Substitutions in a minibinder against a Streptomycetaceae SMI1/KNR4 family protein

A methionine on a surface loop stood out at the modelled site on the target, an SMI1/KNR4 family protein from Streptomycetaceae. The starting design, a 70-residue minibinder, surrounded it with side chains from two helices and a loop. All structures and binding outcomes described here were predicted by computation, and none was measured.

Target sequence: MSEPREDTGRPVRLLGFWGTPENRTLPDPAGLVDAAWEESERHWVSDYLDHGQVAGFSMGVSRCRLCACVNGSRDLTDGYYLWPEGLGHYVLDHGVRLPAEFVEHIGHRLQALEDLARDSSWWPRNAART

Starting binder sequence: SPDYFERIRRLRRRLAERAPEMSRSAVARVQRSIDRMAEELGGDGIYAGDYEFIPALAEQHFRALEELLR

This is the structural model for those sequences.
Amino acid sequence: MSEPREDTGRPVRLLGFWGTPENRTLPDPAGLVDAAWEESERHWVSDYLDHGQVAGFSMGVSRCRLCACVNGSRDLTDGYYLWPEGLGHYVLDHGVRLPAEFVEHIGHRLQALEDLARDSSWWPRNAART
Amino acid sequence: SPDYFERIRRLRRRLAERAPEMSRSAVARVQRSIDRMAEELGGDGIYAGDYEFIPALAEQHFRALEELLR
Repeated sequence: MSEPREDTGRPVRLLGFWGTPENRTLPDPAGLVDAAWEESERHWVSDYLDHGQVAGFSMGVSRCRLCACVNGSRDLTDGYYLWPEGLGHYVLDHGVRLPAEFVEHIGHRLQALEDLARDSSWWPRNAART
Repeated sequence: SPDYFERIRRLRRRLAERAPEMSRSAVARVQRSIDRMAEELGGDGIYAGDYEFIPALAEQHFRALEELLR
């Protein structure tokens, strides 16, 4: 089953940006902590988030709202979602719950990667080409 | 504080001047960088609130874009 409109220039969805006095429409991570969020799921969600591609930079540094560790200055992406560096820390170390649609998306992408056929011939054929 | 909003205005002008000789994707990427910096400086929008501003890092980003659009 193809998804023909997934890659046709649609905007990425932003998530994991937190509220401030200046922007109260954004959520507070403390209110999203889910102590029942299963640890193994938090691990692979966090691992996925930590290995996103760099898509942008802030002119500052973010600190975790819940423990003050330094999260970083980068935006990370998988081409469908974009999130701030350190979102994985919120998930793994604090259990900050993310939307089910996003967690399901991660699961589907990880499964798709496991299902890819491997072509071992291209690399040795092309490694020395200039 | 330094004249960051004037630098933003100058970058936007230079981008408009240079855009005809740039690819569409390069223009979009630079535009997004400028817009993100402006949003952070203005204290508004999704990027505005969670970052402790670092002048040296801001200068690095400004210089990179100014050089690119020289």

That methionine, target Met59, lay within a stretch from Phe57 to Arg65 that received most of the binder's contacts. The binder's helix 3 also reached a hydrophobic patch formed by target Leu14, Phe17 and Leu26. Each trial was made from, and compared with, the best design up to that point, called the parent.

Trial 1. Binder Arg36 to Ile, in helix 2, ranked far worse than the parent. The arginine had formed a salt bridge with target Asp75, hydrogen bonded to the Phe57 backbone and rested against Ser58. The variant could not be placed reliably on the target, plausibly because a short hydrocarbon side chain can supply neither polar interaction.

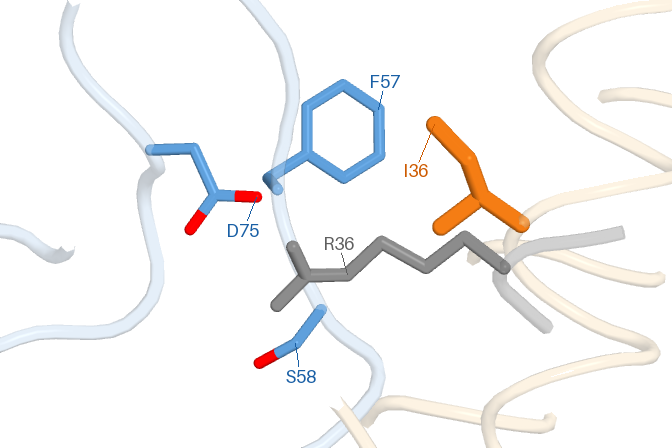
Binder Arg36 to Ile near target Phe57, Ser58 and Asp75, with the old side chain gray, the new one orange and target residues blue. Here and below, any dashes link polar atoms that lie close in one sampled model; a bond that most other predictions lack is treated as absent in the text.

Trial 2. Changing binder Met37 to Ile, also in helix 2, gave a design that scored far below the parent. Met37 had lain against target Met59, and no dependable binding geometry emerged for the variant. Isoleucine is hydrophobic too, so the reach and flexibility of methionine may have mattered.

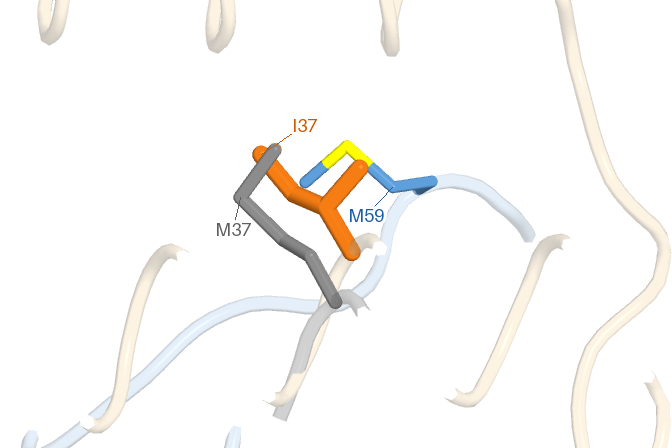
Binder Met37 to Ile beside target Met59.

Trial 3. With binder Leu41 to Arg in helix 2, the design ranked far worse. Leucine had been another part of the nonpolar wall around target Met59. The new complex was too uncertain to interpret, but a charged group would probably be costly to bury there.

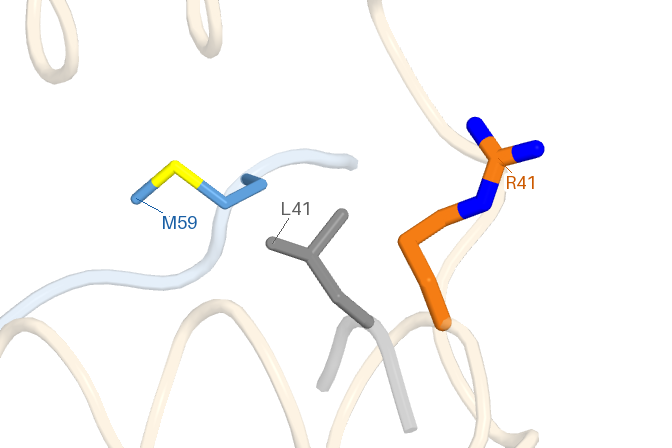
Binder Leu41 to Arg beside target Met59.

Trial 4. Two binder substitutions, Glu52 to Asp in the loop and His61 to Asn in helix 4, together scored below the parent. Asp52 kept the backbone hydrogen bond to target Val61 and the salt bridge to Arg63, but no longer packed against that arginine. Asn61 still touched target Met59 while losing Phe57 and the hydrogen bond to the Ser58 backbone. Either shorter side chain could have loosened the fit.

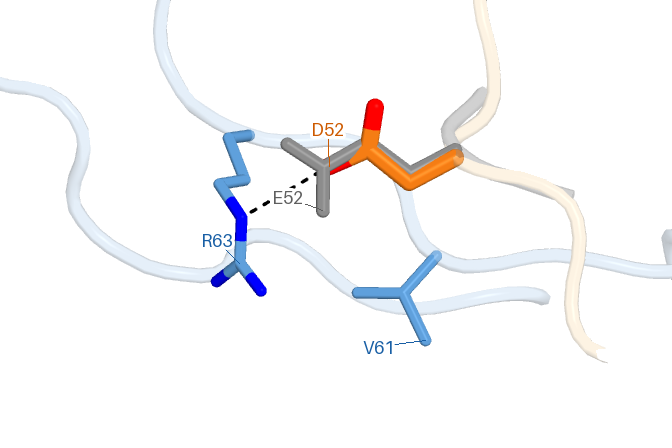
Binder Glu52 to Asp with target Val61 and Arg63.

Trial 5. Binder Glu40 to Asp in helix 2, combined with Ile54 to His in the loop, ranked far worse. Glu40 had hydrogen bonded to target Ser58 and the Met59 backbone, while Ile54 had covered target Gly60 and Val61. The variant had no trustworthy placement. Aspartate may have been too short for those bonds, though its effect could not be separated from the histidine's.

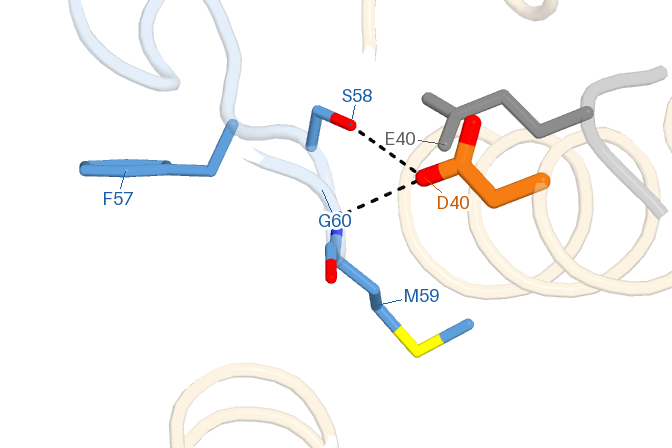
Binder Glu40 to Asp with target Phe57, Ser58, Met59 and Gly60.

Trial 6. The binder substitution Leu41 to Val scored far below the parent. Valine only grazed target Met59, and among other shifts binder His61 lost its hydrogen bond to the target Ser58 backbone. Taken with the arginine result, this suggested that position 41 needed both nonpolar character and sufficient length.

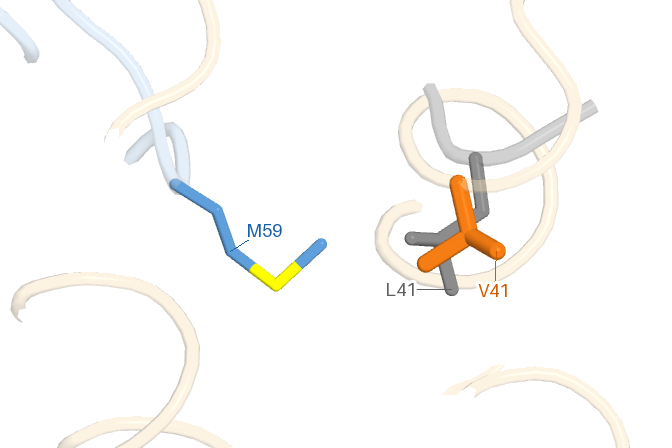
Binder Leu41 to Val beside target Met59.

Trial 7. Binder Ile54 to Asn ranked about level with the parent and was not kept. The backbone hydrogen bond to target Met59 survived, but packing against Gly60 and Val61 disappeared. Elsewhere, binder Gly49 gained a hydrogen bond to target Arg65, and binder Tyr51 reached target Ser73 and Arg74. The isoleucine's packing thus seemed either dispensable or offset by these gains.

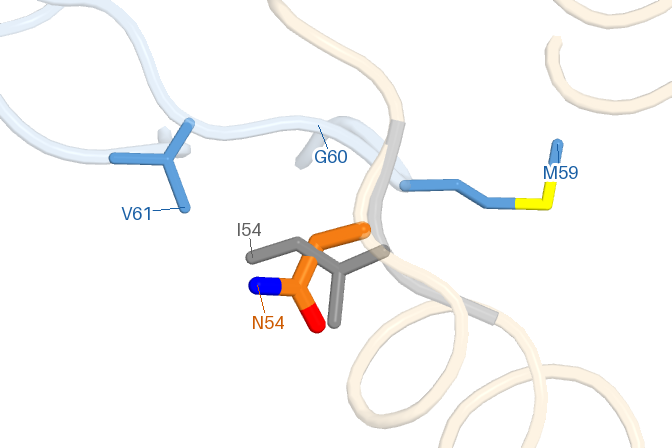
Binder Ile54 to Asn with target Met59, Gly60 and Val61.

Trial 8. Binder Asp50 to Asn, in helix 3, scored above the parent and was carried forward. Aspartate had hydrogen bonded to target Ser62 and paired with Arg65. Asparagine instead lay against target Phe17 and hydrogen bonded to the Trp18 backbone. Binder Gly49 now bonded to target Arg65 and binder Tyr51 to target Asp75, although binder Gly45 released target Asn23. A neutral amide, which can donate hydrogen bonds and sheds water more easily than a carboxylate, may have suited this aromatic corner better.

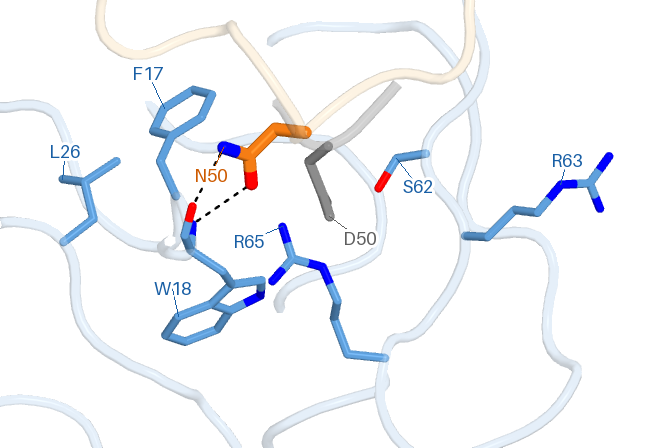
Binder Asp50 to Asn among target Phe17, Trp18, Ser62 and Arg65.

Trial 9. Pairing binder Phe53 to Asn in the loop with Leu57 to Val in helix 4 produced a design that ranked worse. Asn53 made only glancing contact with target Met59, where the phenyl ring had packed, and Val57 kept Met59 but lost Gly60. Hydrogen bonds from binder Glu40 to target Ser58 and from binder Tyr51 to target Asp75 also went. Thinner hydrophobic cover was a likely cause, with neither substitution tested alone.

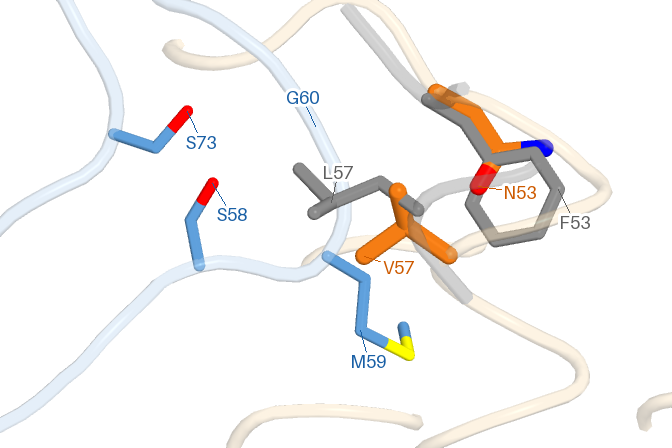
Binder Phe53 to Asn and Leu57 to Val around target Ser58, Met59 and Gly60.

Trial 10. Binder Ile54 to Asp ranked better, and it joined Asn50 in the new parent. Like asparagine earlier, aspartate retained the backbone hydrogen bond to target Met59 and gave up packing against Gly60 and Val61. No new contact appeared to explain the improvement.

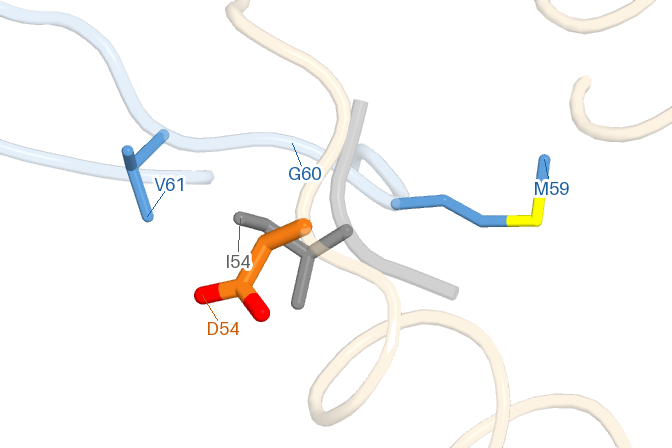
Binder Ile54 to Asp with target Met59, Gly60 and Val61.

Trial 11. Changing binder Asn50 to His left the ranking essentially unchanged, so the parent stood. The ring touched target Trp18 and Pro84 as well as Phe17, and it hydrogen bonded to Ser62 in place of the Trp18 backbone. Binder Glu52 lost its salt bridge to target Arg63. Gains and losses may have cancelled.

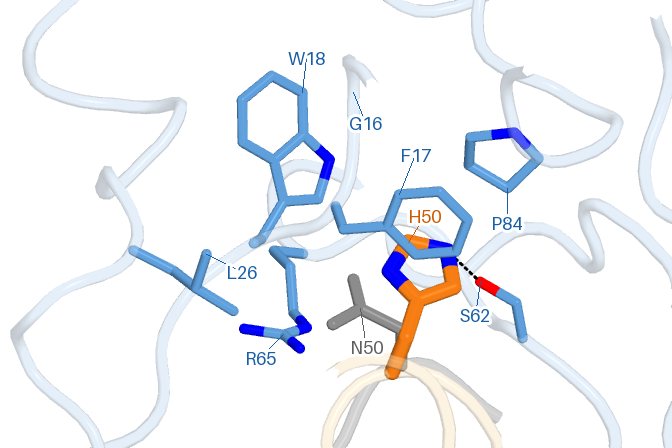
Binder Asn50 to His among target Phe17, Trp18, Ser62 and Pro84.

Trial 12. In the binder's loop, Tyr51 to Gln scored far below the parent. Glutamine preserved contact with target Ser58, Gly60 and Val61, but lost Ser62, Ser73 and the hydrogen bonds to Asp75 and the Arg74 backbone. The rigid ring and its hydroxyl apparently bridged two target segments in a way that a flexible amide could not.

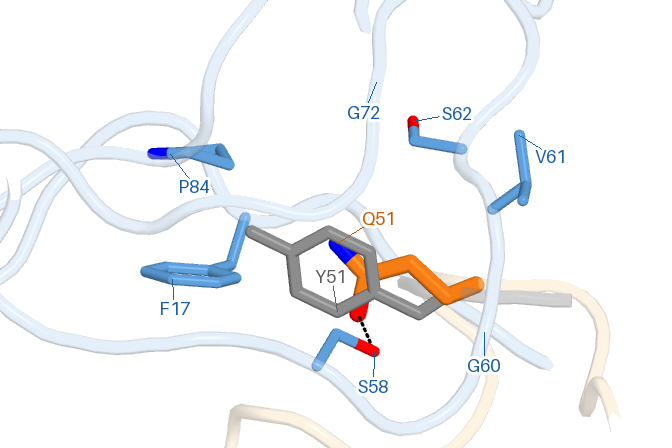
Binder Tyr51 to Gln with target Ser58, Gly60, Val61 and Ser62.

Trial 13. Binder Met37 to Trp and Asn50 to Trp, made together, ranked far worse. Trp37 stayed on target Met59 and added a hydrogen bond to the Phe57 backbone. Trp50 touched target Phe17, Trp18 and Pro84 without the asparagine's hydrogen bond, and binder Gly49 lost its bond to target Arg65. The contacts alone did not account for so large a drop, though either bulky ring may have strained the fit.

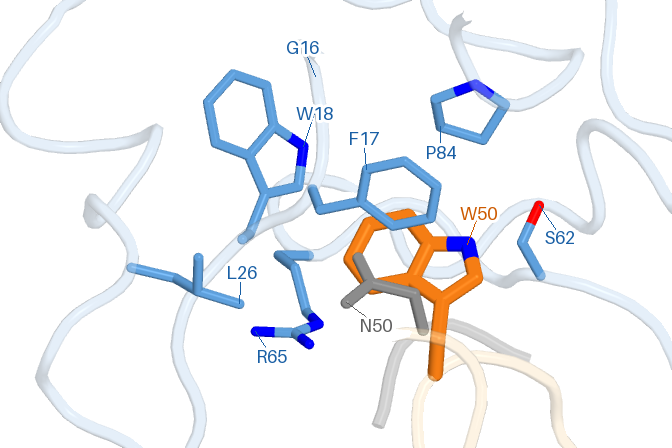
Binder Asn50 to Trp among target Phe17, Trp18 and Pro84.

Trial 14. A design carrying binder Glu40 to Phe and Glu52 to Arg scored far below the parent. Phe40 spread over target Ser58, Met59 and Gly60 but made none of the glutamate's hydrogen bonds. Arg52 held the backbone bond to target Val61 while losing the salt bridge and packing with Arg63. Unsatisfied polar groups and repulsion between the arginines were both possible causes.

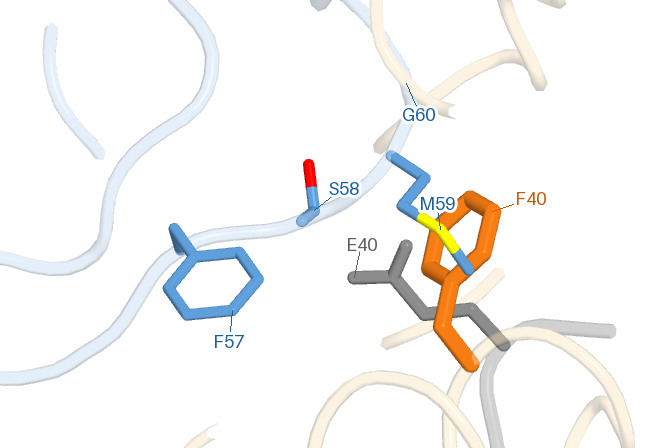
Binder Glu40 to Phe with target Phe57, Ser58, Met59 and Gly60.

Trial 15. Binder Glu40 to Gln ranked worse. The amide hydrogen bonded to the backbone of target Phe57 and Met59, but the bond to Ser58 was gone. Farther away, binder Ile46 slipped off target Phe17 and Leu26, and binder Gly49 let go of target Arg65. Since glutamine is about the size of glutamate, the carboxylate itself appeared to matter.

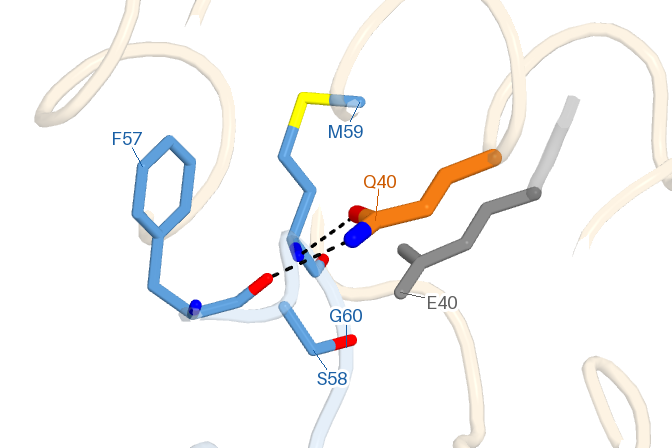
Binder Glu40 to Gln with target Phe57, Ser58, Met59 and Gly60.

Trial 16. Binder Gly49 to Ala with Asn50 to His, both in helix 3, scored above the parent, and both were kept. Ala49 retained the backbone bond to target Arg65 and added packing against Asn23. His50 nestled against target Phe17, Trp18, Ser62 and Pro84, hydrogen bonding to Ser62, the Trp18 backbone and, through its own backbone, Arg65. Binder Glu52 again lost its salt bridge. Because His50 alone had made no difference on this same parent, the gain seemed to depend on Ala49, by itself or with the histidine. Its methyl group may have steadied the helix as well as touching the target.

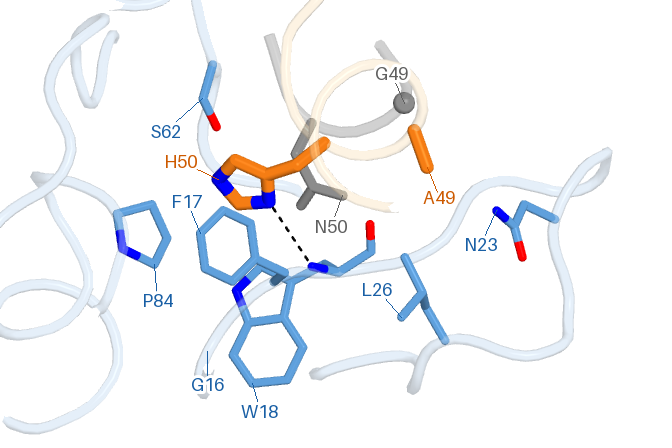
Binder Gly49 to Ala and Asn50 to His among target Phe17, Trp18, Asn23, Ser62 and Pro84.

The design from trial 16 was the best overall. It carried Gly49 to Ala, Asp50 to His and Ile54 to Asp, and ranked far better than the start, with a confidently predicted interface.

Final binder sequence: SPDYFERIRRLRRRLAERAPEMSRSAVARVQRSIDRMAEELGGDGIYAAHYEFDPALAEQHFRALEELLR

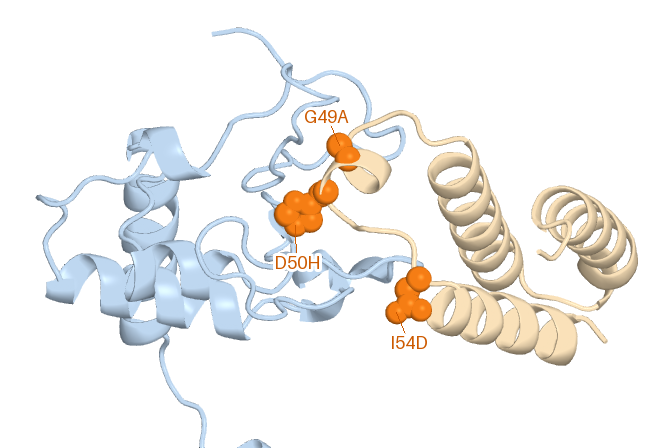
The final complex, with the target pale blue, the binder pale orange and side chains that differ from the start as orange spheres.

Against this target, the predictions favored a close enclosure of Met59 by binder Met37, Leu41, Phe53, Leu57, Ala58 and His61. Methionine at 37 and leucine at 41 had the clearest support, since positions 53, 57 and 61 were changed only in paired substitutions and 58 was untested. Around that core, they favored three polar anchors on the binder: Arg36 for target Asp75, the Glu40 carboxylate for target Ser58 and the Met59 backbone, and Tyr51 to span from the target's methionine loop to Arg74 and Asp75.

Predicted gains came from alanine at binder position 49 alongside His50, a medium-sized neutral hydrogen bonder at 50 facing target Phe17 and Trp18, and aspartate at 54 with its backbone bond intact. The predictions argued against shortening the hydrophobic side chains around target Met59, putting a positive charge at 41, or replacing the polar anchors. Less certainly, because each was tried only in a pair, they also disfavored tryptophan at 37 or 50 and charge reversal at 52.